# Designing a minibinder against a PIN-family toxin

A methionine on a helix of the target sits amid the binding site, with a hydrophobic patch nearby and charged residues around the rim. The target is a putative PIN-family toxin component of a toxin-antitoxin system from Tenggerimyces flavus, possibly a single domain of it, and the binder is a helical protein of 87 residues. All structures and outcomes here come from computer prediction rather than measurement.

Target sequence: MPSPRRVIIDPNVWISALINPRGVPAQVVQLVMAGDIVPLVTAELLNELGGVLQRPKFRRWIKLEDAVAFVDALRLHSETVETAPPTQTTRDPKDVYLVAMSEASGAQIITGDADLLDAELQPPAVTPQQFLATWNG

Starting binder: MKSEEFRKLLLELLDELEEVAKDDPYFMEVARKIKKHVERNKDESSSRYLLAAVYMFLIASKESEEVRELAEKYKKKFKEIAKEAKQ

A model of the two together, with the target as the first chain:
């Protein structure tokens, strides 16, 4: 059986999808929920996502209980990637772990971060909109 | 066995969500896509069904009171099953 395509979803894309379920980032996350793609994670990714969602300003859009449950469910479901320090570079040190995940897995990073998009990574990072454009119906 | 219990509960949730959200085509389409996948794929893990359910609960919180109340009903059912499966 062919396996679903494995992807790396930037925590900010996860967050945007949860805040606005009708936006473009949400369409990528809905492919995950429909079983069409498989999100890869690490402890670092999940800790960043969980930490951001627990900040008080997000209570306007997301109950704390729901944010915690989502991150816990994502941890239980998602494929964990073991990484090594990456050989490819990015300008923002906080993004290095995403590059490491991509190098270890071969999976593409889906992000709105210009530093990652401009880094000429292999495979190249793409925006949610760019990713969905190749995911035609 | 326990995976099938999660699967059945998710399908029940999605069926009821389609009924109560029929005047919201976007929300119905999200539920329909997940339902189609779950119906076609019977050998998935409990965590897979739980993730889909929790996602639906999260986006349901932004919908009508009827949708939110339905989500709370199922949230309790999923929590009970998930708590027992985790132990």
């Amino acid at each position: 059986m062919p396996s679903p395509r494995r992807v790396i979803i930037d925590p900010n894309v996860w967050i945007s999808a949860l805040i606005n379920p009708r936006g473009v980032p949400a369409q990528v996350v809905q492919l995950v929920m429909a079983g069409d793609i498989v999100p890869l994670v690490t402890a670092e990714l999940l800790n960043e996502l969980g930490g951001v969602l627990q900040r008080p300003k997000f209570r306007r859009w997301i109950k704390l209980e729901d944010a915690v449950a989502f991150v816990d469910a994502l941890r239980l479901h998602s494929e964990t990637v073991e990484t090594a320090p990456p050989t490819q570079t990015t300008r923002d040190p906080k993004d290095v772990y995403l590059v490491a995940m991509s190098e270890a897995s071969g999976a593409q990073i889906i992000t709105g971060d210009a530093d990652l998009l401009d880094a000429e990574l292999q495979p190249p990072a793409v925006t949610p909109q760019q990713f969905l454009a190749t995911w035609n119906g | 066995m326990k995976s099938e219990e999660f699967r059945k509960l998710l399908l029940e949730l999605l069926d009821e969500l389609e009924e109560v959200a029929k005047d919201d085509p976007y929300f119905m389409e999200v539920a329909r896509k997940i339902k189609k996948h779950v119906e076609r794929n019977k050998d998935e893990s409990s965590s897979r069904y739980l993730l889909a359910a929790v996602y639906m609960f999260l986006i349901a919180s932004k919908e009508s009171e009827e949708v939110r109340e339905l989500a709370e009903k199922y949230k309790k059912k999923f929590k009970e099953i998930a708590k027992e499966a985790k132990q």

Each candidate makes replacements in the binder and is compared with the best design so far.

## 1. Candidate L51R

Q: Would ordering L51R give me a better binder than I have now?

A: No, it is predicted to be far worse. On binder helix 3, L51 nestles among target M33, F70, A73, L74 and H77. Arginine keeps only M33, and neighboring binder residues lose contacts too. This greasy patch probably cannot accommodate a charge.

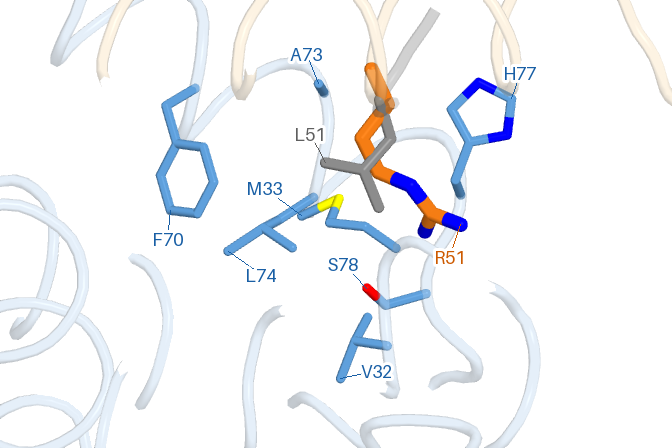
L51R beside target M33, F70, A73, L74 and H77, with the old side chain gray, the new one orange and target residues blue. Throughout, dashed lines are the polar contacts of just the one model drawn; a bond that most other predictions lack is treated as absent in the text.

## 2. Candidate L58I

Q: What happens to affinity when L58I is introduced?

A: Predicted affinity rises. Further along helix 3, leucine touches target L18 and F70. Isoleucine keeps both and adds target I62 and D66, so its earlier branch point seems to fit this hydrophobic spot better. L58I is carried forward.

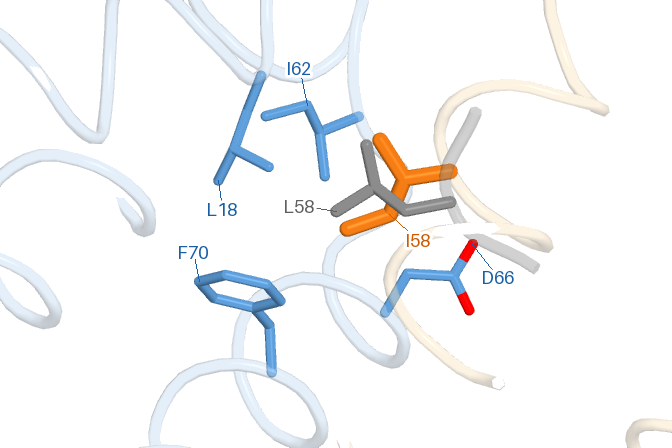
L58I with target L18, I62, D66 and F70.

## 3. Candidate R48S

Q: How does R48S change binding?

A: It leaves predicted binding about as is. Binder R48, on helix 3, rests against target H77, which serine only grazes. That contact appears to contribute little, and R48 stays.

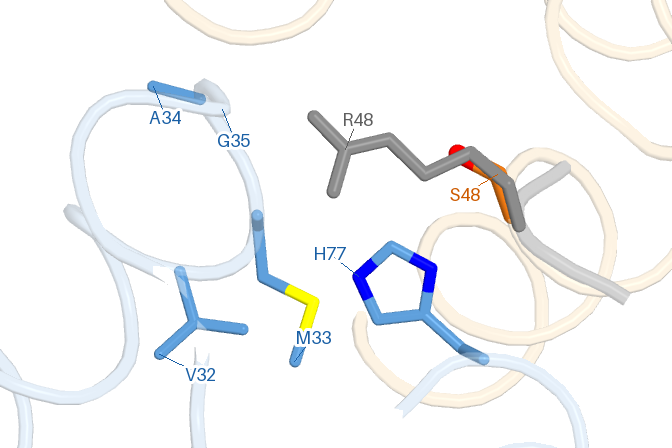
R48S near target M33 and H77.

## 4. Candidate I58H

Q: Does I58H reduce the binder's hold on the target?

A: Yes, the modelled hold is reduced. Histidine adds a hydrogen bond to the backbone of target L18 but gives up target D66 and F70, while binder Y55 loses target L18 and F70. The polar ring likely disturbs more packing than its bond repays. I58 stays.

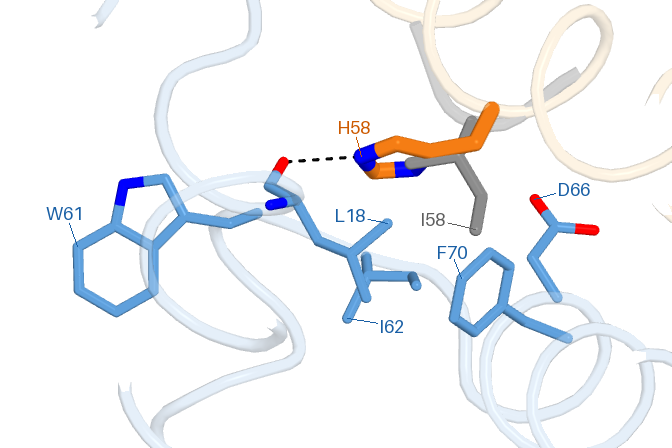
I58H with target L18, I62, D66 and F70.

## 5. Candidate R48V+L51S

Q: Does R48V+L51S raise binding?

A: It doesn't; it lowers predicted binding sharply. Valine still touches target H77. Serine hydrogen-bonds to H77 but abandons target M33, F70 and L74. Losing leucine's hydrophobic bulk is the likelier cause, though this pair does not isolate it.

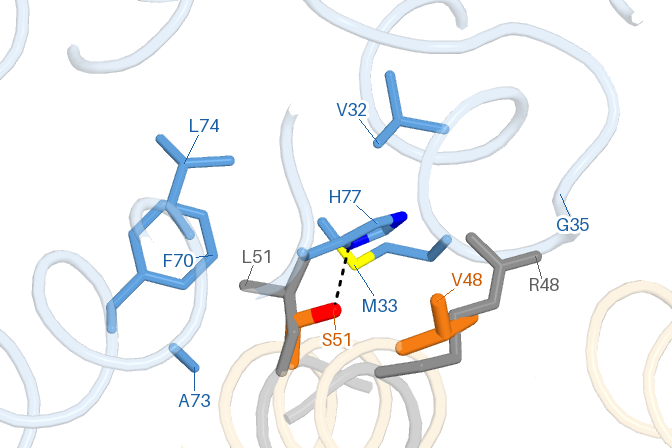
R48V+L51S with target M33, F70, A73, L74 and H77.

## 6. Candidate I59V

Q: Does I59V weaken binding?

A: No, predicted binding looks unaffected. On helix 3, either side chain leans on P21 in a target loop, so isoleucine's extra carbon seems dispensable. I59 stays.

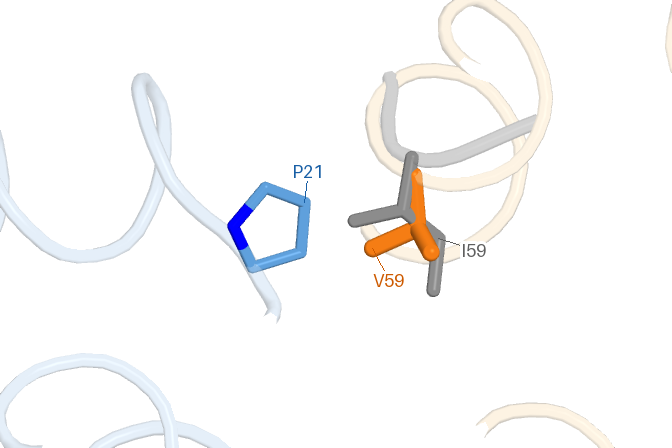
I59V beside target P21.

## 7. Candidate R48K

Q: Would ordering R48K give me a better binder?

A: No, the prediction is an equivalent one. Lysine preserves both the positive charge and the contact with target H77, and it is not adopted.

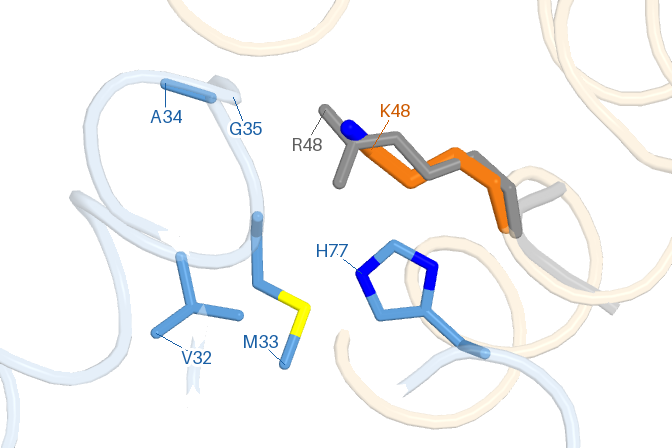
R48K near target M33 and H77.

## 8. Candidate Y55L

Q: What happens to affinity with Y55L?

A: Computed affinity falls. From helix 3, Y55 spans target L18, V29, Q30, M33 and F70 and hydrogen-bonds to Q30. Leucine retains V29, M33 and F70 but loses L18 and Q30. Contacts shift elsewhere, yet apparently cannot make up for tyrosine's reach and hydroxyl.

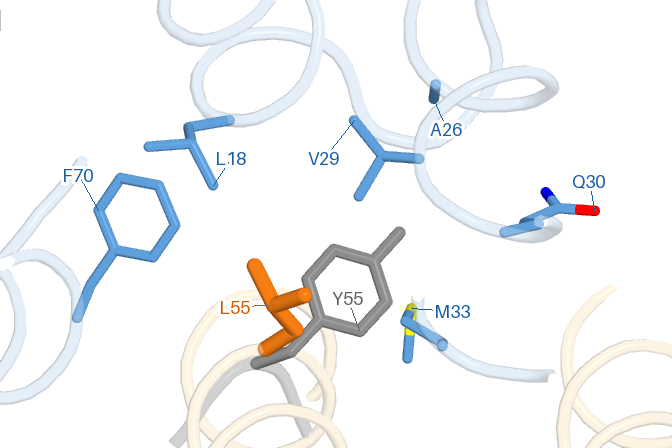
Y55L with target L18, V29, Q30, M33 and F70.

## 9. Candidate S61G

Q: What does S61G do to binding?

A: Modelled binding is essentially unchanged. The serine on binder helix 3 only brushes target W61, and glycine makes no lasting contact, so there seems little to lose. The serine stays.

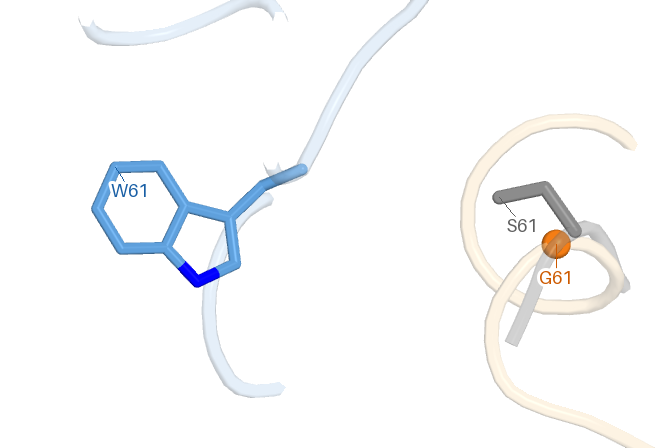
Binder S61G near target W61.

## 10. Candidate I34V+E63K

Q: Does I34V+E63K loosen the hold on the target?

A: Yes, the hold is predicted to slacken. On binder helix 2, valine keeps isoleucine's contact with target M33. In a binder loop, E63K turns a salt bridge with target R22 into a meeting of positive charges. Repulsion is a plausible cause, but neither replacement is tested alone.

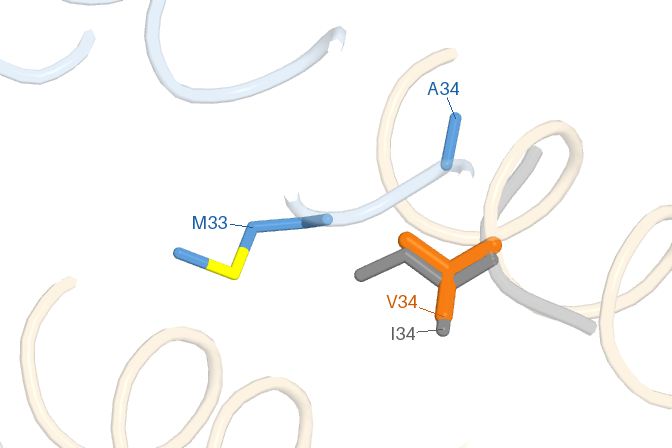
I34V with target M33 and A34.

## 11. Candidate Y26E+K75F

Q: Does Y26E+K75F raise binding?

A: It doesn't; computed binding drops steeply. On binder helix 2, Y26 lies against target P21 and R22 and hydrogen-bonds to Q30 and the P21 backbone. Glutamate trades all this for a salt bridge with R22. On helix 4, K75F gives up a salt bridge with target D66 and hardly reaches the surface. Either loss could matter.

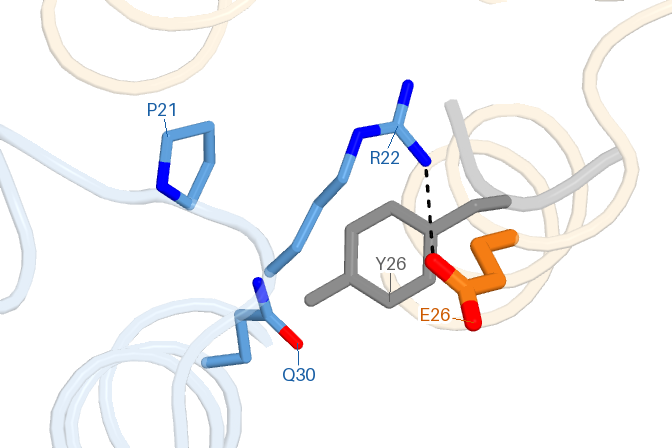
Y26E with target P21, R22 and Q30.

## 12. Candidate Y55S

Q: Does Y55S weaken binding?

A: Yes, and by a large predicted margin. Serine reaches only target M33, losing L18, V29, Q30 and F70. It fares worse than leucine did, which suggests that hydrophobic bulk matters here and a hydroxyl alone cannot substitute.

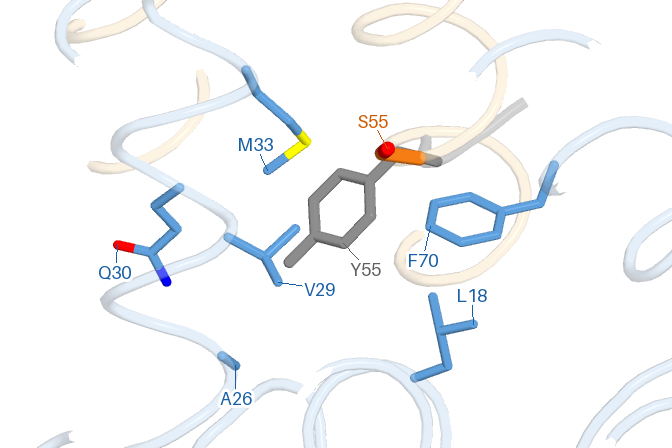
Y55S with target L18, V29, Q30, M33 and F70.

## 13. Candidate K2L+H37F

Q: Would ordering K2L+H37F give me a better binder?

A: Yes, a better one is predicted. Position 2, on binder helix 1, has no stable target contact before or after. On helix 2, phenylalanine covers target A34 and G35 as histidine did, without the hydrogen bond to the A34 backbone. Binder R48 also gains a bond to the backbone of target V32 and contact with M33. A nonpolar ring may suit those small residues, but the credit cannot be split. Both replacements are carried forward.

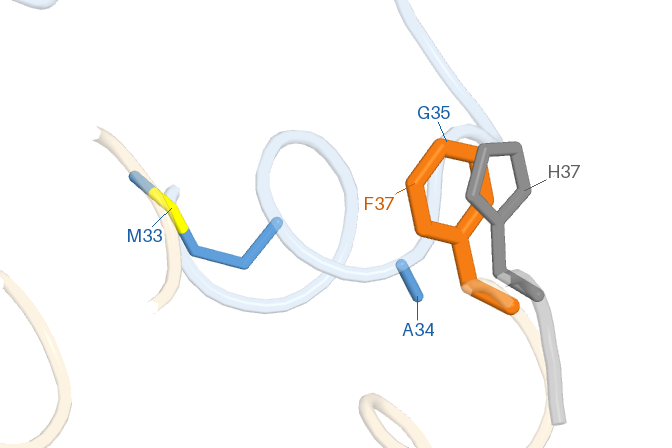
H37F with target M33, A34 and G35.

## 14. Candidate R48S

Q: What happens to affinity when R48S is introduced into this updated design?

A: Predicted affinity holds steady. Arginine now hydrogen-bonds to the backbone of target V32 and M33. Serine drops those bonds but touches target H77 and forms one there. The position again looks tolerant, and R48 stays.

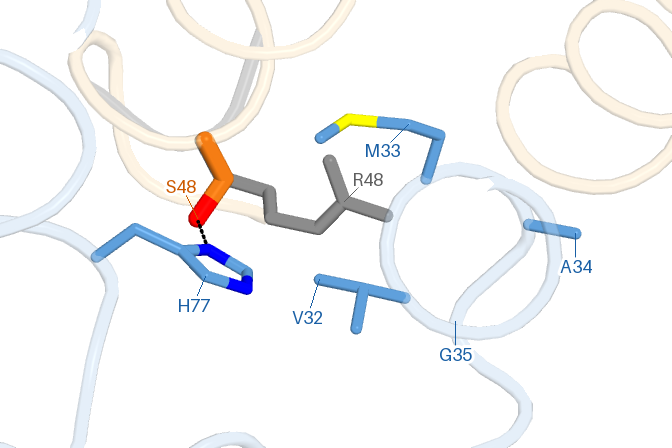
R48S with target V32, M33 and H77.

## 15. Candidate I59F

Q: How does I59F change binding?

A: It boosts predicted binding. Isoleucine touches only target P21, whereas phenylalanine extends to R22. A flat ring can lie against both proline and arginine, which may explain a gain that valine did not offer, even though binder K62 loses a hydrogen bond to the backbone of target L18. I59F is carried forward.

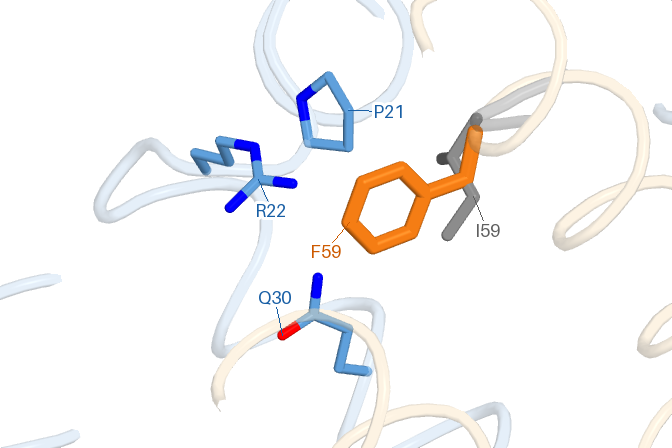
I59F with target P21, R22 and Q30.

## 16. Candidate V54T

Q: Does V54T reduce the hold on the target?

A: No, the computed hold is about the same. On helix 3, threonine mimics valine's branched shape and keeps its contacts with target A69 and F70. The hydroxyl seems tolerated but brings no advantage, so V54 stays.

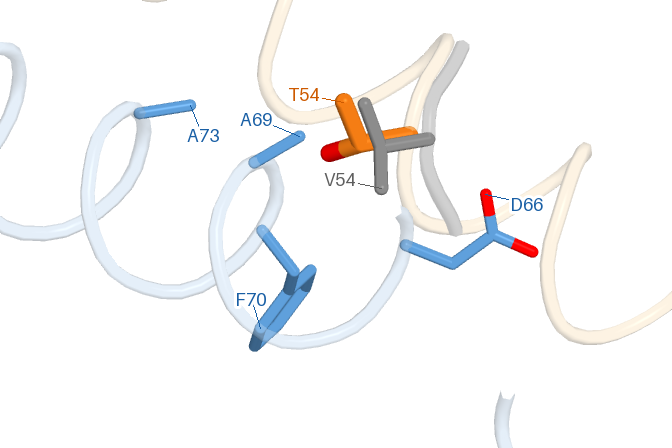
V54T with target A69 and F70.

## 17. Candidate Y26H+R48H

Q: Does Y26H+R48H raise binding?

A: It doesn't; it lowers predicted binding. Binder H26 keeps its links to target P21 and R22 but loses the hydrogen bond to Q30. Binder H48 keeps the backbone bonds and target H77 but no longer lies against M33, and binder F59 slips off target R22. The earlier tolerance at position 48 points toward Y26H, though the pair leaves this unproven.

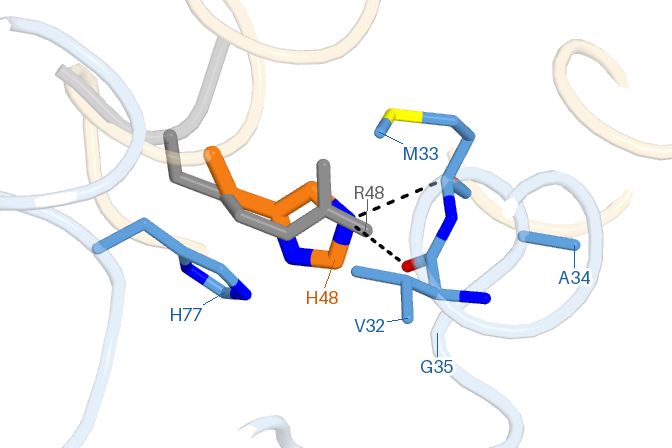
R48H with target V32, M33 and H77.

## The best design

Candidate 15 is the overall best. It carries K2L+H37F+L58I+I59F and is predicted to bind far better than the start, with a confidently modelled interface.

Final binder: MLSEEFRKLLLELLDELEEVAKDDPYFMEVARKIKKFVERNKDESSSRYLLAAVYMFIFASKESEEVRELAEKYKKKFKEIAKEAKQ

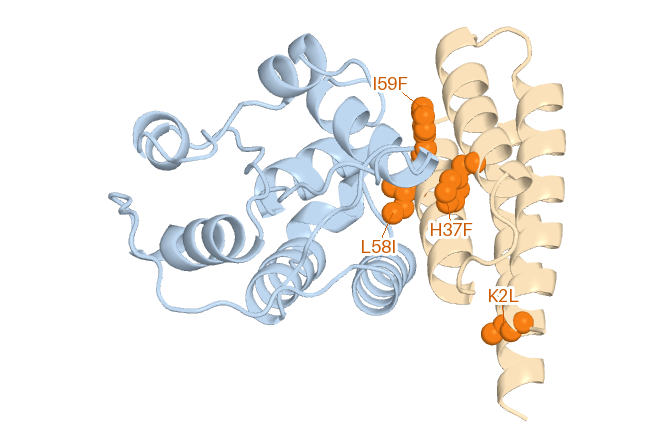
The final complex, with the target pale blue, the binder pale orange and side chains that differ from the start as orange spheres.

## What this target wants

The predictions favor a hydrophobic core on binder helix 3: leucine at 51 and tyrosine at 55 against target M33 and F70, and isoleucine at 58 near target I62 and F70. They argue against charge at 51, smaller side chains at 55 and histidine at 58.

Around that core, they favor phenylalanine at binder position 59 over target P21 and R22. Evidence from paired replacements is less certain but supports phenylalanine at 37, alongside leucine at 2, and keeping tyrosine at 26. It also supports complementary charges at the rim, with binder E63 facing target R22 and binder K75 facing target D66, so reversing or removing these is best avoided. Binder positions 48, 54 and 61 accept the single replacements tried with little predicted change.